Mutations in a nanobody designed against Gadus protein S100

The starting design was a 119-residue nanobody (VHH), modelled with all three CDR loops against a largely hydrophobic face of protein S100 from Gadus. All structures and binding changes here were computed, and none was observed experimentally.

Target: MSVLDSIGFLIATFERYAGEDGDKRTLSKPELKKLIQTELKGLIATSKPGEVDKLMDDLDHNKDKLVDFQEYMTFMAAVTMICHEFFTKQ

Starting nanobody: QVQLVESGGGLVQPGGSLRLSCAASGSISDFFVMGWYRQAPGEQRESVASMFWDGSTRYADSVKGRFTISRDNAKNTVALQMNSLKPEDTAVYYCHAAKILGLHAEEYWGQGTQVTVSS

Co-folded model of the target and the binder:
Amino acid sequence: MSVLDSIGFLIATFERYAGEDGDKRTLSKPELKKLIQTELKGLIATSKPGEVDKLMDDLDHNKDKLVDFQEYMTFMAAVTMICHEFFTKQ
Amino acid sequence: QVQLVESGGGLVQPGGSLRLSCAASGSISDFFVMGWYRQAPGEQRESVASMFWDGSTRYADSVKGRFTISRDNAKNTVALQMNSLKPEDTAVYYCHAAKILGLHAEEYWGQGTQVTVSS
Repeated sequence: MSVLDSIGFLIATFERYAGEDGDKRTLSKPELKKLIQTELKGLIATSKPGEVDKLMDDLDHNKDKLVDFQEYMTFMAAVTMICHEFFTKQ
Repeated sequence: QVQLVESGGGLVQPGGSLRLSCAASGSISDFFVMGWYRQAPGEQRESVASMFWDGSTRYADSVKGRFTISRDNAKNTVALQMNSLKPEDTAVYYCHAAKILGLHAEEYWGQGTQVTVSS
């Protein structure tokens, strides 16, 4: 498994969930929720109500209520950095 | 609020074994990491063992080969099997867990359980 594989999976995951409600370039709130619950279960806590709504607001920098690929990648980077921080706590 | 409760501490002779358990009030599947820290008198709290969401584990060098972390989703618990115990393992052992909530981590700690290895 290579870094190239990881890049491909990140892109493919976005594309798989984006466009269910019309536009393949963005994730709506329902699409982001489905992505998190399906692909990030066990990593991102999903049991607290309103969690996806707050996350959407935090990621939606241009205030169009959609998450584009850049914002999605910013989210994935933030989660990865949190995980790395805890991997290195020894 | 999430609560972590440790059990299984006690007094044991060198070379002996103990099994610590940590019960969580919420689902342990929400924690991307669970583990154990310890603190001996006059020392800083140190990481002992951690288990991450993908099942991977990390151990302090001083306990590798002697301690094993595991989880039991059915019992909603995380355990630490401690074998070949030494006097230097004497400490209060704390259960630790963290969740990722959006773009931030939240950490949770138990109250601790005493492990004493008498020489």

Numbering is sequential along each chain, not by an antibody scheme. The binder's Phe32, Phe52 and Trp53 lay against a patch formed by the target's Leu43, Ile82, Cys83, Phe86 and Phe87. In CDR3, Ile100 and Leu103 covered further hydrophobic surface, and Glu107 formed a salt bridge with target Lys89. This design was the first baseline, and each candidate mutated whichever design was the baseline at the time.

Candidate 1. According to the structural model, S29Q left binding essentially unaffected. Serine and glutamine at this CDR1 position both only grazed target Gly42, so the longer side chain apparently found nothing to engage. The baseline was kept.

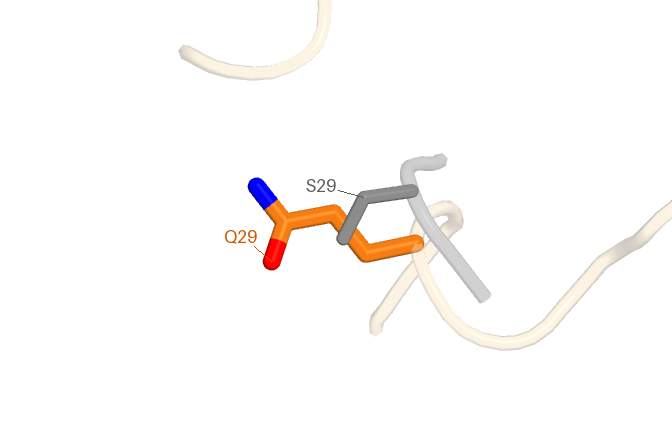
S29Q, with no target residue near enough to draw; close-ups show the old side chain in gray, the new in orange and target residues in blue. Only one of the repeated predictions is pictured each time, with dashes for its possible hydrogen bonds; the text counts only contacts that most of the models share.

Candidate 2. With D30G and G102T, the nanobody was predicted to be a much weaker binder. In CDR1, Asp30 had rested on target Ala45 and hydrogen-bonded to target Ser47, and glycine did neither. In CDR3, Thr102 gained contact with target Lys54, but neighboring Leu103 lost target Leu59. A lost polar anchor or a reshaped CDR3 could each have been responsible. Both mutations were dropped.

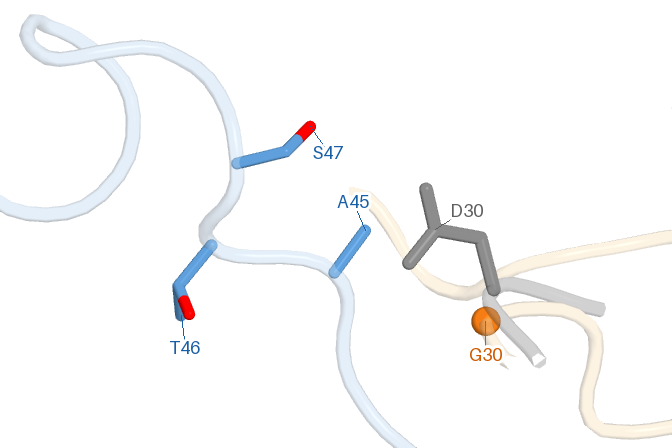
D30G beside target Ala45, Thr46 and Ser47.

Candidate 3. D30L with F32Y amounted to a predicted downgrade. Leu30 could not form the hydrogen bond to target Ser47. Tyr32, also in CDR1, gained one to the backbone of target Cys83 but lost target Ile82, while the binder's Trp53 and Ile100 lost some packing. The hydroxyl may have disturbed a snug pocket, though its effect was not separable from that of D30L. Neither was kept.

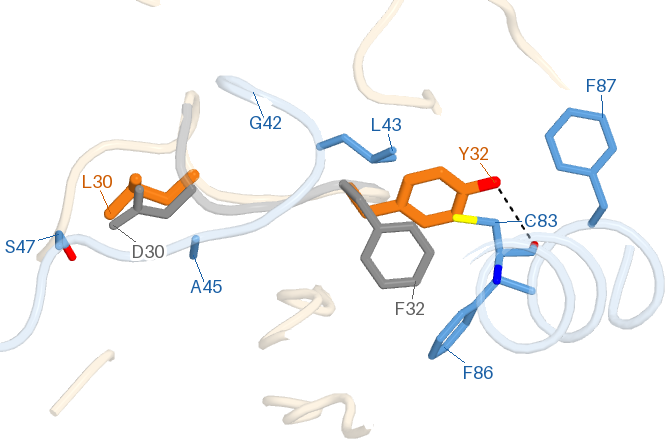
F32Y and D30L with target residues including Leu43, Ala45, Ser47, Cys83 and Phe86.

Candidate 4. In the model, L101I left binding about the same. Leu101 in CDR3 had lain against target Glu51, which isoleucine only brushed, and binder Leu103 slipped off target Leu59. Those contacts seemed to matter little, and the baseline stood.

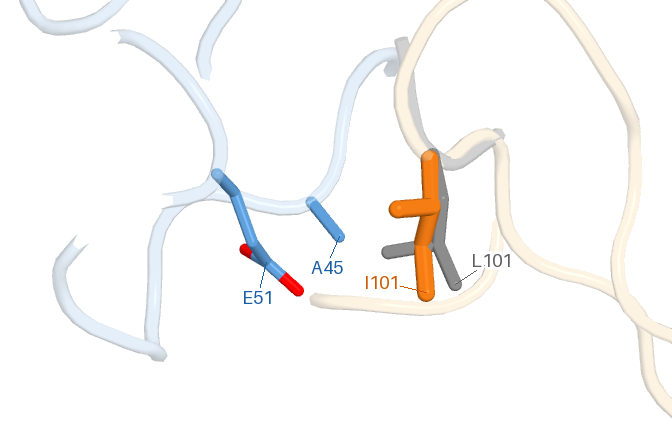
L101I near target Ala45 and Glu51.

Candidate 5. S50K with E107F gave a weaker predicted binder. In CDR2, Ser50 had only skimmed target Gln90, whereas Lys50 hydrogen-bonded to the backbone of target Phe86 and Lys89. Phe107 still touched target Phe86 but gave up the glutamate's salt bridge to Lys89, and binder Ala105 lost Phe86. Removing a negative charge and adding a positive one near a target lysine plausibly outweighed the new bonds. Both were discarded.

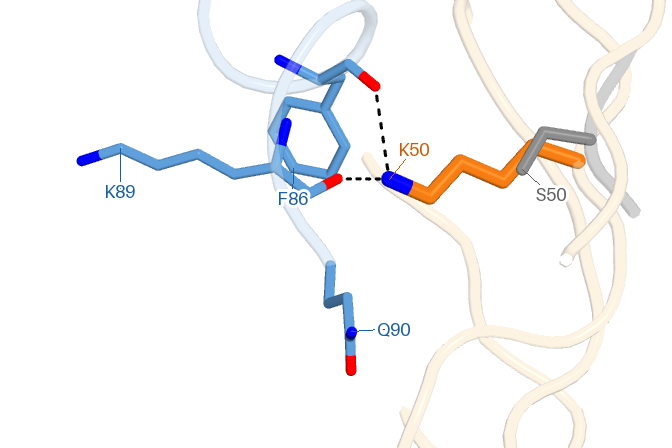
S50K with target Phe86, Lys89 and Gln90.

Candidate 6. F32R with F52W was a large predicted downgrade, and the model could not place the nanobody reliably. Phe32 had nestled among target Leu43, Ile82, Cys83 and Phe86, while Phe52 in CDR2 had covered target Phe86 and Phe87. Burying a charge is costly, which made arginine a suspect, but this pair alone could not settle the cause. The baseline remained.

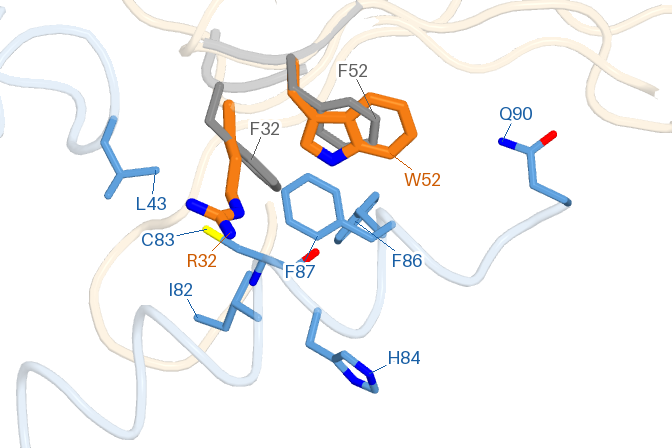
F32R and F52W laid onto the earlier design's pose, with target residues including Leu43, Ile82, Cys83, Phe86 and Phe87.

Candidate 7. According to the model, L101R made little difference to binding. Arginine turned leucine's simple contact with target Glu51 into a salt bridge, but also lay against the positively charged target Lys48. Attraction and repulsion may have cancelled, and the mutation was not adopted.

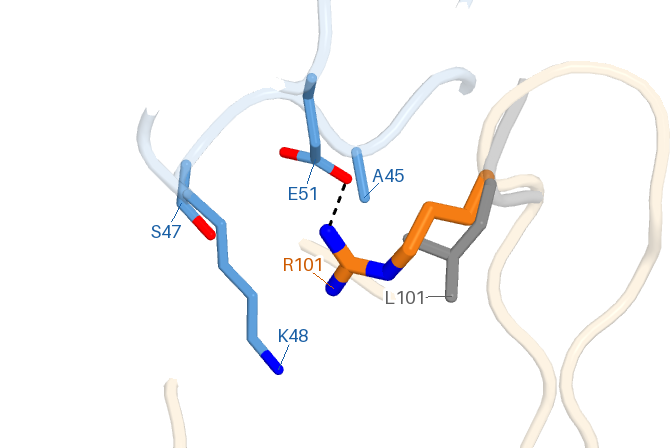
L101R with target Ala45, Ser47, Lys48 and Glu51.

Candidate 8. The variant carrying F32M and L101D was a weaker predicted binder. Met32 reached the same target residues as phenylalanine, although a flexible chain might fill that space less well than a ring. Asp101 put a negative charge beside target Glu51, and binder Lys99 lost target Ala45 while sitting near the like-charged target Lys48. Poorer fit, repulsion or both could explain the result, and neither mutation stayed.

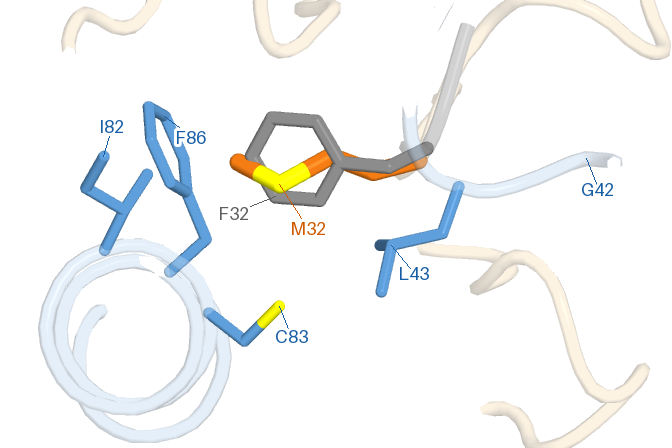
F32M among target Gly42, Leu43, Ile82, Cys83 and Phe86.

Candidate 9. F31L counted as neutral for predicted binding. Unlike its CDR1 neighbor Phe32, Phe31 hardly met the target, only grazing Gly42, and leucine did the same. The baseline was unchanged.

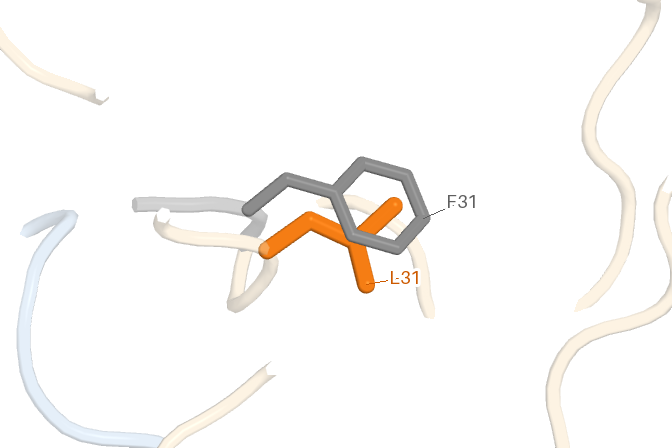
F31L, with no target residue close enough to draw.

Candidate 10. In the model, S29T had no appreciable effect on binding. Threonine, like serine and glutamine before it, stayed at the fringe near target Gly42. It was not carried forward.

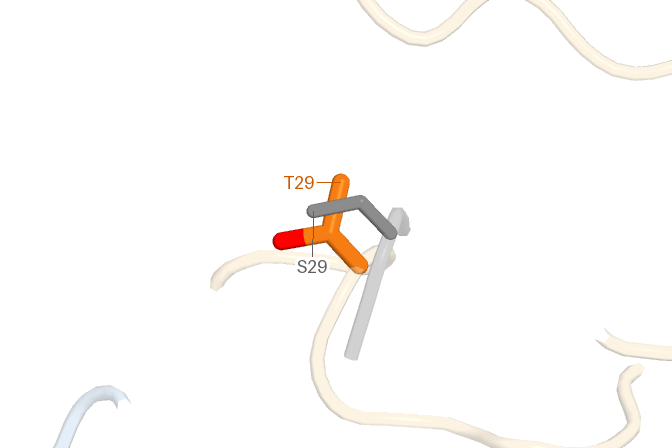
S29T, with no target residue within drawing range.

Candidate 11. S50G with I100V made a weaker predicted binder. Gly50, like serine, scarcely reached target Gln90. Val100 kept target Ile44 and Ile82 but lost Leu43, Val79 and the backbone-to-backbone hydrogen bond with Ala45. The shorter side chain probably seated CDR3 less well, although a contribution from glycine could not be excluded. Both were set aside.

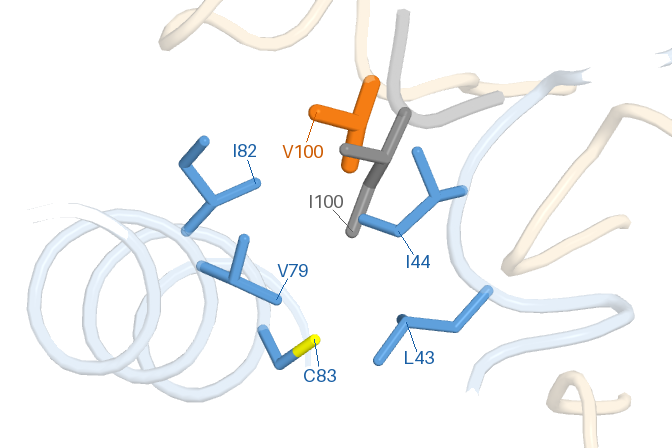
I100V with target Leu43, Ile44, Val79, Ile82 and Cys83.

Candidate 12. F52W with K99E was a predicted upgrade. Trp52 kept target Phe86 and Phe87, and its larger ring also reached Gln90. In CDR3, Glu99 retained lysine's contact with target Ala45 and added a salt bridge to target Lys48, which binder Leu101 now touched too. Broader aromatic cover and complementary charge could both have helped. The pair was carried forward as the new baseline.

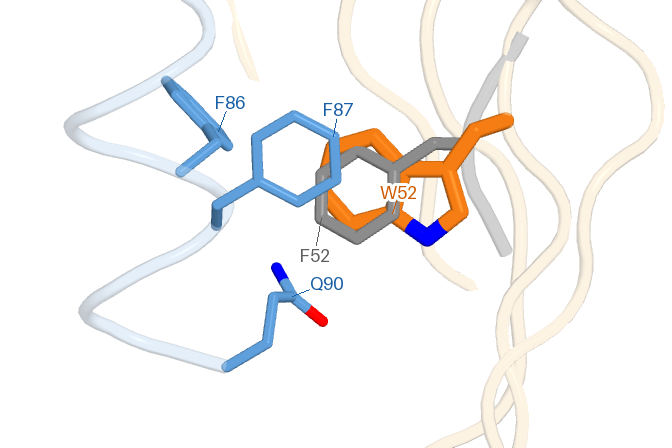
F52W against target Phe86, Phe87 and Gln90.

Candidate 13. According to the model, F32R sharply decreased binding, leaving no trustworthy pose. In this baseline Phe32 sat against target Leu43, Cys83 and Phe86. As the sole mutation, arginine accounted for the loss, presumably because this nonpolar pocket offered its charge no partner. Phe32 was retained.

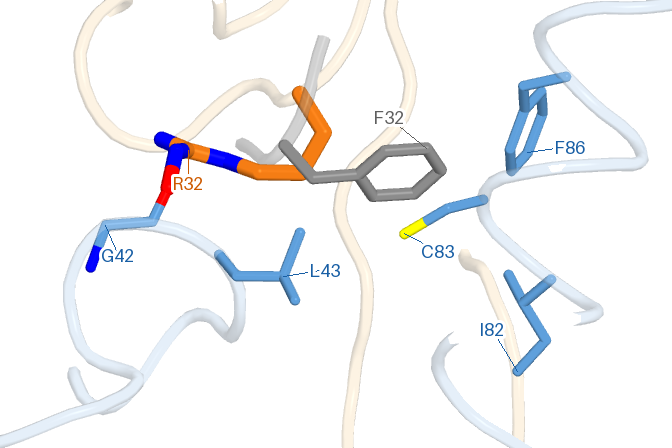
F32R with target Gly42, Leu43, Ile82, Cys83 and Phe86.

Candidate 14. As a variant of the baseline, W53F was a stronger predicted binder. The smaller ring at this CDR2 position touched target Leu43 and Cys83, just as tryptophan had, and binder Ser50 gained a hydrogen bond to target Gln90. Reduced bulk may have let the loop settle more comfortably. This became the baseline, with Trp52, Phe53 and Glu99.

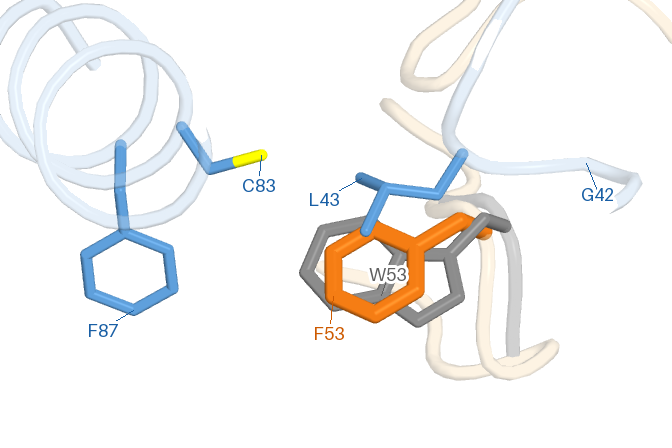
W53F beside target Gly42, Leu43, Cys83 and Phe87.

Candidate 15. The reversion W52F was a predicted downgrade. Both rings touched target Phe86, Phe87 and Gln90, so the contacts alone did not explain the difference; tryptophan may have covered them more fully. This isolated a benefit of Trp52, which stayed.

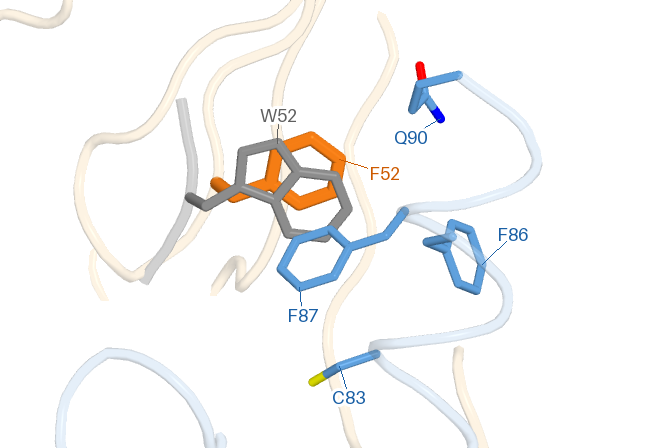
W52F with target Cys83, Phe86, Phe87 and Gln90.

Candidate 16. In the model, S50V with L101Y decreased binding. Val50 lacked serine's hydroxyl and lost the hydrogen bond to target Gln90. Tyr101 added target Lys54 to leucine's contacts with Lys48 and Glu51. Elsewhere, the binder's Ser47, Arg58 and His96 lost their contacts with target Gln90, Phe87 and Phe86, respectively. The grip on the target's C-terminal end seemed to loosen, though neither mutation could be singled out. Both were dropped.

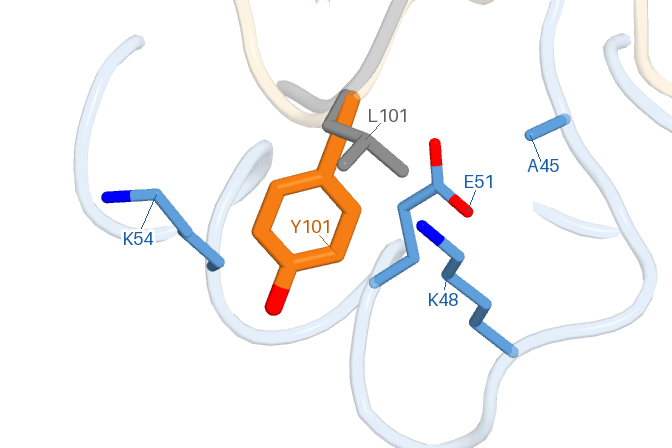
L101Y with target Ala45, Lys48, Glu51 and Lys54.

The best design overall was candidate 14, carrying F52W, W53F and K99E. It had a confidently modelled interface and was predicted to bind far better than the starting design.

Final nanobody: QVQLVESGGGLVQPGGSLRLSCAASGSISDFFVMGWYRQAPGEQRESVASMWFDGSTRYADSVKGRFTISRDNAKNTVALQMNSLKPEDTAVYYCHAAEILGLHAEEYWGQGTQVTVSS

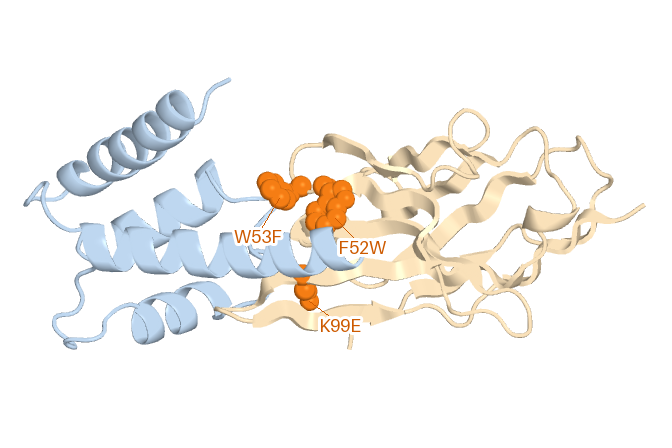
The final complex, with the target pale blue, the binder pale orange and side chains differing from the start as orange spheres.

The predictions favored an aromatic core on the target's hydrophobic patch: Phe32 among target Leu43, Ile82, Cys83 and Phe86, a large Trp52 over target Phe86 and Phe87, and a smaller Phe53 beside target Leu43 and Cys83. The best design also kept aliphatic Ile100 on target Ile44 and Ile82, and Leu103 on target Leu55 and Phe75. Around this core it placed matched polar groups, though none was tested alone: Asp30 for target Ser47, Ser50 for target Gln90, and Glu99 and Glu107 for target Lys48 and Lys89. Binder positions 29, 31 and 101 tolerated the single mutations tried, without gain. The predictions argued most clearly against arginine at binder position 32 and, less directly, against shortening Ile100, removing the polar anchors or placing like charges together.